# Side-chain replacements in an antibody Fv against a Deinococcus PadR-like regulator

The target was a PadR-like family transcriptional regulator from Deinococcus.

Target sequence: MPPRMTPQTIAVLLALAQDFDHDHYGFDLLRQTGLQSGTVYPALIRLETHGLVRHFWEEIDPTQAGRPRRRLYRLTASGIELARQLQGRQTGQGVGALA

Starting Fv, numbered sequentially along each chain: VH: EVQLVQSGAEVKKPGASVKVSCKASGYTFTVSSIYWVRQAPGQGLEWIGEIVILTGRTNFNEKFKSRATLTVDTSTSTAYLELSSLRSEDTAVYYCARGLKSSYWGQGTLVTVSS VL: DIQMTQSPSSLSASVGDRVTITCKASQNIDDYLAWFQQKPGKAPKGLIYSASSLQSGVPSRFSGSGSGTDFTLTISSLQPEDFATYYCQQYKSPPFTFGQGTKVEIK

All structures and outcomes below were computed, and none was tested experimentally.

## Light D31V

In CDR-L1, light D31 formed a salt bridge with target R70 but also lay near the like charge of target E58. With valine there, the design was predicted to bind better and became the baseline. The valine packed against target Y25 and R67, and the pose shifted: heavy S32 and S33 gained hydrogen bonds to target Q32, while heavy V31 lost its backbone bonds. Nonpolar packing and relief of repulsion apparently outweighed the salt bridge.

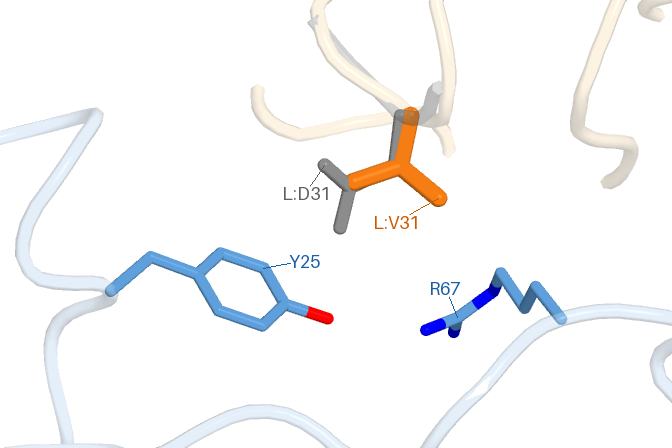
Light D31V beside target Y25 and R67, with the old side chain gray, the new one orange and target residues blue. The close-ups each come from a single predicted structure, whose polar contacts are dashed; only those that persist from model to model count as bonds in the text.

## Heavy G99S

Heavy G99, in CDR-H3, only grazed target R31 and Q32. Serine left predicted binding about the same and was not kept. It hydrogen-bonded to the backbone of both residues, but such bonds may merely repay the cost of shedding water.

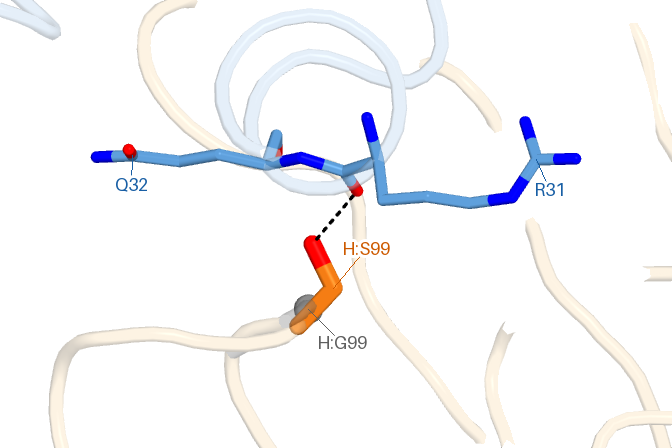
Heavy G99S with target R31 and Q32.

## Heavy V31M/V52W

These valines, in CDR-H1 and CDR-H2, rested against target L14 and G34, respectively. The variant was predicted to bind far worse, and no reliable pose emerged. Either larger side chain could have crowded a close fit.

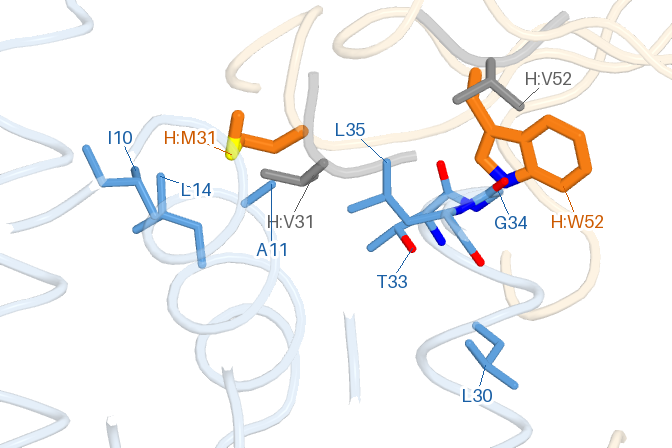
Heavy V31M/V52W laid onto the earlier pose, near target A11, L14, T33 and G34.

## Heavy E50N/L100I/K101G and light Y91L

Light Y91 packed against target R31 and hydrogen-bonded to it and to D28, which heavy L100 also contacted. Heavy E50 and K101 made only glancing contacts. Predicted binding was far worse. The Fv adopted a different pose, with heavy I100 against target F20 and light L91 by target R74. Losing the tyrosine's interactions may have contributed, though no replacement was tested alone.

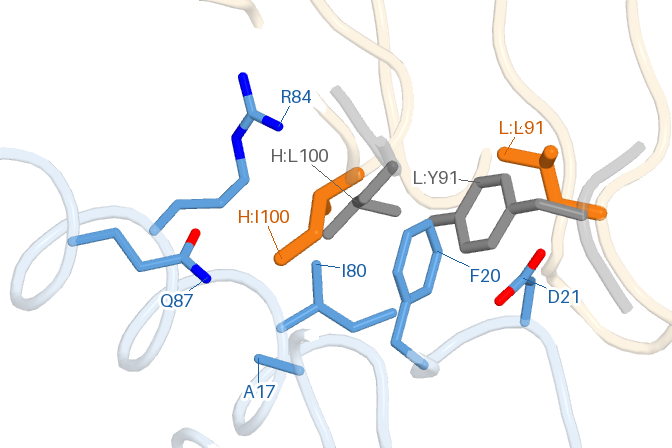
Light Y91L and heavy L100I, with the old binder laid onto the new pose, near target F20, D21 and R84.

## Heavy V31L/Y35Q/R98T/L100N

In the baseline, heavy V31 met target L14, heavy Y35 brushed target R31, heavy R98 hydrogen-bonded to target Q18, and heavy L100 lay against target D28. This combination was predicted to bind far worse. It could not be placed with confidence, perhaps because several contacts were disturbed at once.

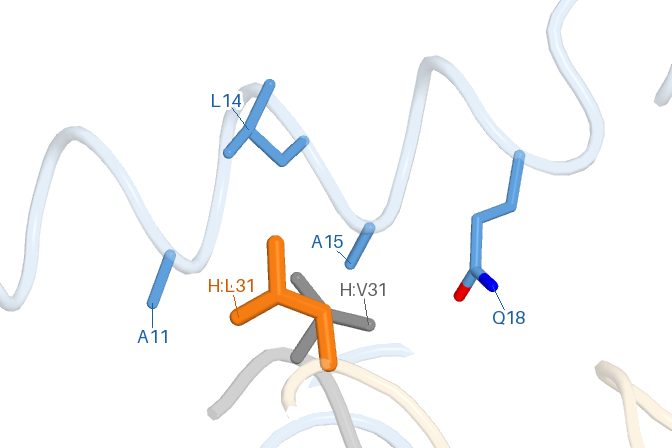
Heavy V31L with target A11, L14, A15 and Q18.

## Heavy R57Y

Heavy R57, in CDR-H2, packed against target Q36. Tyrosine alone was enough to make the design bind worse in the prediction. The ring scarcely reached Q36, suggesting that arginine's length and flexibility suited this polar spot.

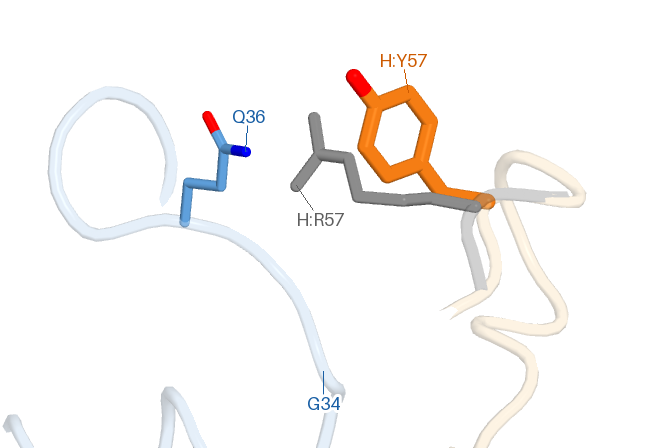
Heavy R57Y with target G34 and Q36.

## Heavy K101L and light Y49F

Heavy K101 lay at the edge of target H24, and the framework residue light Y49 lightly touched target D19 and D28. The pair was predicted to bind better, and both replacements entered the baseline. Light F49 packed against target H22 and H24, while heavy L101 only skimmed target D28 and Q32. Ring contact with the histidines was a plausible reason, but the two effects were not separated.

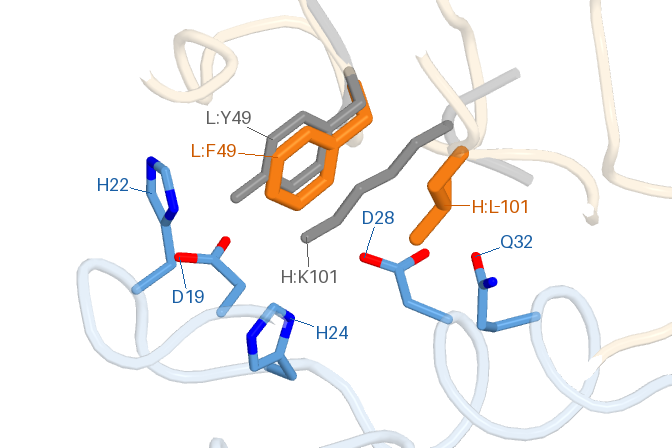
Heavy K101L and light Y49F among target D19, H22, H24, D28 and Q32.

## Heavy R57Q and light F49W

Heavy R57 now hydrogen-bonded to the backbone of target G34 as well as packing on Q36, and light F49 sat against the two histidines. The variant was predicted to bind worse. Both new side chains made only marginal contact, and light L54 lost its backbone bond to target H22. Glutamine may have been too short and tryptophan too bulky.

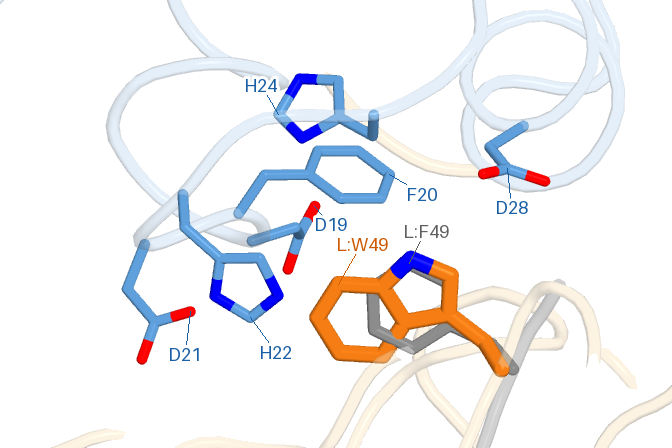
Light F49W near target D21, H22, H24 and D28.

## Heavy S33G/R98H

Heavy S33 shared a backbone hydrogen bond with target Q32, and heavy R98 bonded to target Q18. A far worse binder was predicted, in a different pose. Heavy G33 barely met target Q18, and heavy H98 found no steady partner. Histidine probably lacked arginine's reach, and glycine may have loosened CDR-H1.

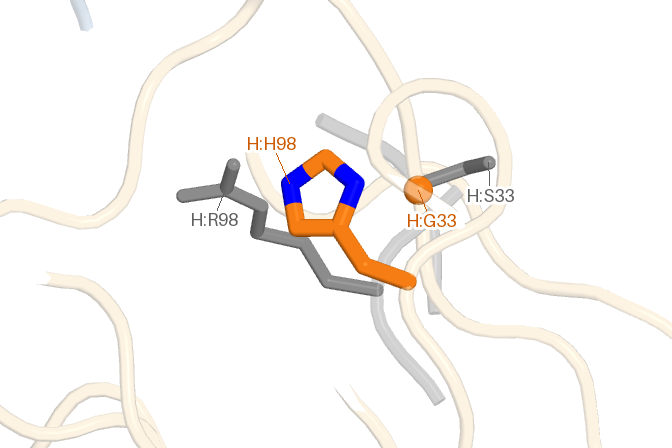
Heavy S33G/R98H, with the old binder laid onto the new pose and no target residue close enough to draw.

## Heavy L54Q and light S50G

Heavy L54, in CDR-H2, packed against target P7, Q8 and L35. Light S50 contacted target Y25 and hydrogen-bonded to D28. With both replaced, the design was predicted to bind far worse and had no dependable pose. A polar amide on a largely nonpolar patch, or the missing serine hydroxyl, could have been responsible.

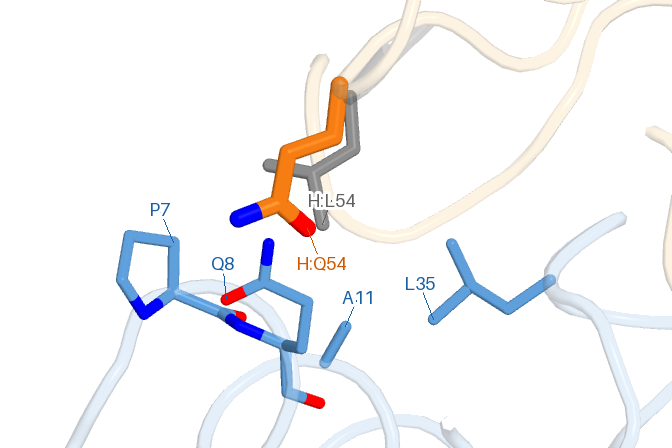
Heavy L54Q laid onto the earlier pose, near target P7, Q8, A11 and L35.

## Light D30N/L54F/K92T/F96I

Light D30 formed a salt bridge with target R70, and light F96 packed against target R31. Light L54 and K92 made backbone bonds to target H22 and R31, respectively. Predicted binding was worse. Light F54 kept its backbone bond, but the other three made only faint contacts, and light F49 left the histidines. Loss of the charge pair and the aromatic face likely outweighed a new bond from heavy Y35 to target R31.

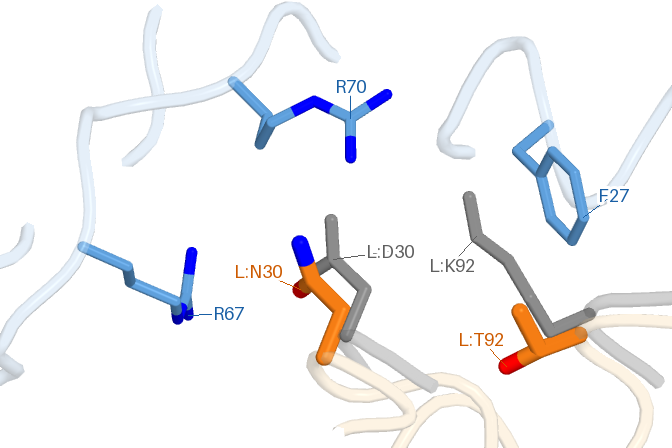
Light D30N/K92T with target F27, R67 and R70.

## Heavy S32Q/G99P and light D30Y/Y32E

Heavy S32 hydrogen-bonded to target Q18 and Q32, the latter also grazed by heavy G99. Light D30 paired with target R70, and light Y32 lay against target F27. The design was predicted to bind worse. Both new heavy residues packed on target Q32, and light Y30 on target R67 and R70, but the serine's bonds and the salt bridge were gone. Light E32 also brought a negative charge near target D28, a probable further cost.

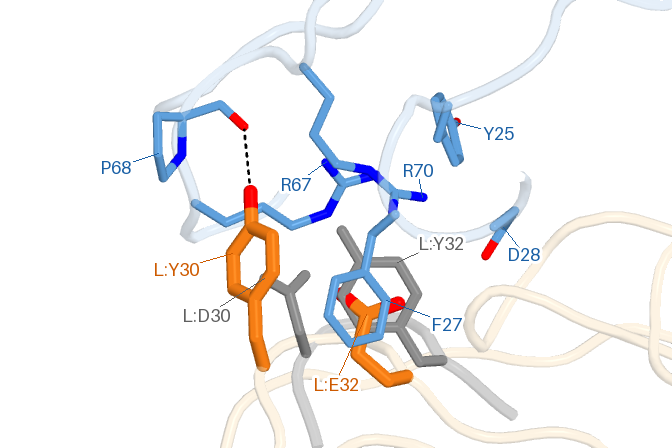
Light D30Y/Y32E near target F27, D28, R67, P68 and R70.

## Heavy V31Y/V52S/L54D/L100W

Heavy V31 packed against target A11 and L14, heavy V52 against target G34, and heavy L54 against target P7, Q8 and L35. Heavy L100 was only loosely engaged. The prediction was for far worse binding, with no credible pose. Added bulk and a charge on the nonpolar patch were both possible causes.

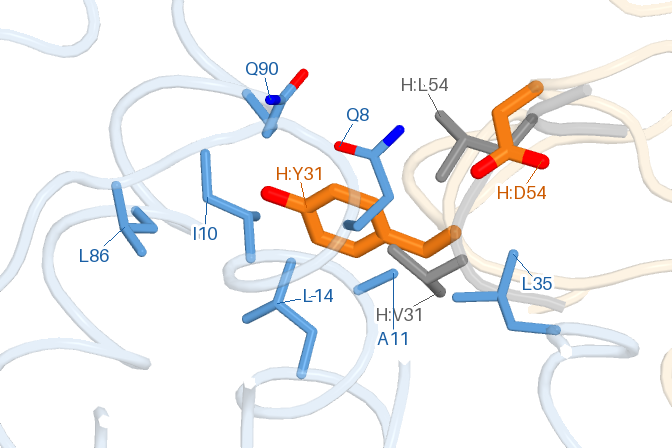
Heavy V31Y/L54D laid onto the earlier pose, near target Q8, A11, L14 and L35.

## Heavy S32K/R57N/G99Y and light S56A

Heavy S32 bonded to target Q18 and Q32, and heavy R57 to the backbone of target G34. Heavy G99 and light S56 made little contact. This variant was predicted to bind worse. Heavy K32 gained a salt bridge with target D19, and heavy Y99 packed on target R31, but heavy N57 and light A56 had no steady partners. The gains seemingly did not offset the lost arginine and reduced contact with the target's histidines.

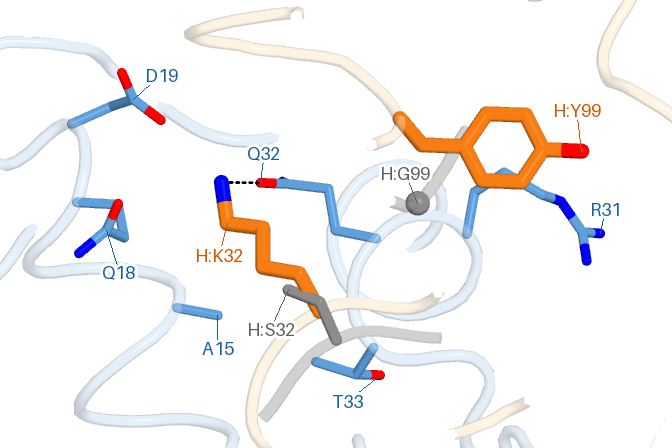
Heavy S32K/G99Y with target Q18, D19, R31 and Q32.

## Heavy S32Q/L101T and light D30Y/L54Q

Heavy S32 bonded to target Q18 and Q32, light D30 to target R70, and light L54 to target H22. Heavy L101 brushed target D28 and Q32. Binding was predicted to be worse. The new heavy residues hardly touched the target, the light ones made no steady contact, and heavy R98 lost target Q18. The cost was probably spread over several missing polar interactions.

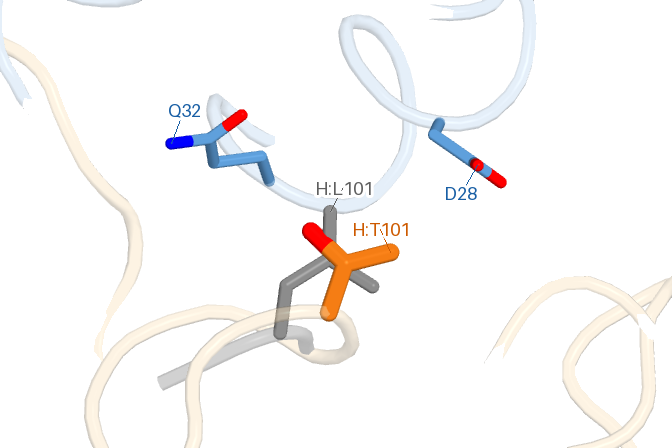
Heavy L101T with target D28 and Q32.

## Heavy E50L/L54T

Heavy E50 lay at the fringe of target R31 and G34, while heavy L54 covered target P7, Q8 and L35. The pair was predicted to bind far worse. In a different pose, heavy L50 met target D21 and heavy T54 bonded to target Q18. The leucine may have anchored the earlier pose, although the glutamate could also have mattered despite its sparse contacts.

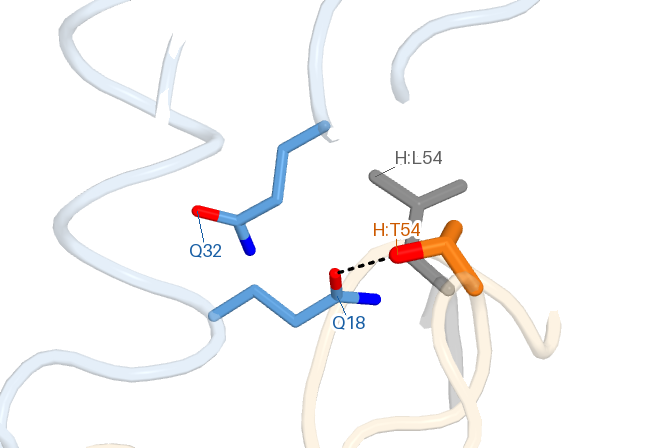
Heavy L54T, with the old binder laid onto the new pose, near target Q18 and Q32.

## Heavy Y27F/T55V/L100S and light F96Y

Heavy Y27 had no steady contact, heavy T55 grazed target L35, and heavy L100 grazed target R31 and Q32. Light F96 packed against target R31. The design was predicted to bind better, and all four replacements were kept. Heavy F27 packed on target Q18 and heavy V55 on target G34, light Y96 retained the ring contact, and heavy S100 remained peripheral. Heavy Y35 gained a bond to target R31, while heavy S32 and S33 lost theirs to target Q32. Closer nonpolar packing may explain the gain, but no single replacement could be credited.

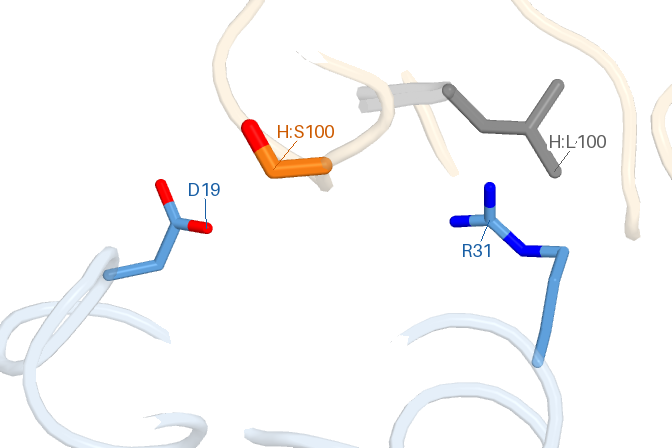
Heavy L100S, with the old binder laid onto the new pose, near target D19 and R31.

## The resulting design and the target's preferences

The best design carried heavy Y27F/T55V/L100S/K101L and light D31V/Y49F/F96Y. It was predicted to bind far better than the starting Fv, with a confidently modelled interface.

Its sequence: VH: EVQLVQSGAEVKKPGASVKVSCKASGFTFTVSSIYWVRQAPGQGLEWIGEIVILVGRTNFNEKFKSRATLTVDTSTSTAYLELSSLRSEDTAVYYCARGSLSSYWGQGTLVTVSS VL: DIQMTQSPSSLSASVGDRVTITCKASQNIDVYLAWFQQKPGKAPKGLIFSASSLQSGVPSRFSGSGSGTDFTLTISSLQPEDFATYYCQQYKSPPYTFGQGTKVEIK

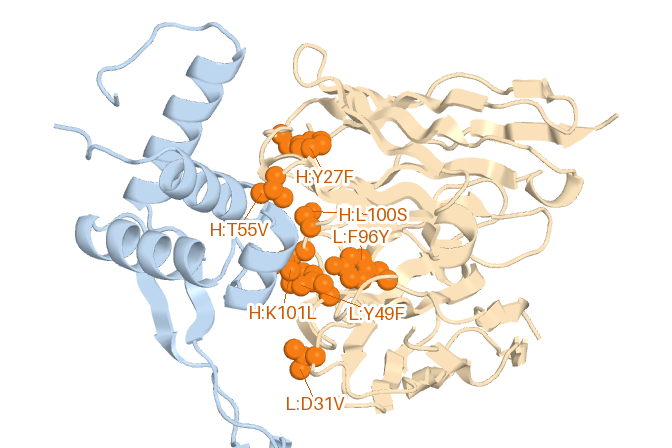
The whole final complex, with the target pale blue, the binder pale orange and side chains that differ from the start as orange spheres.

The predictions favored aliphatic side chains over target A11, L14, T33, G34 and L35, supplied by heavy V31, V52, L54 and V55. Aromatic rings suited the neighboring surfaces: light Y32 on target Y25 and F27, light F49 on target H22, and light Y91 and Y96 on target R31. Against target Y25 and R67, valine was preferred to aspartate at light 31.

The favored polar contacts came from heavy S32 and R98 to target Q18, heavy R98 and the backbone of heavy L101 to target D19, heavy R57 to the backbone of target G34, and light D30 to target R70.

The predictions argued against enlarging heavy V31 or light F49, making heavy L54 polar, placing an acid near target D28, or replacing heavy S32, E50, R57, R98 or light D30. Of these cautions, only that for heavy R57 rested on an isolated replacement; the others were inferred from combinations.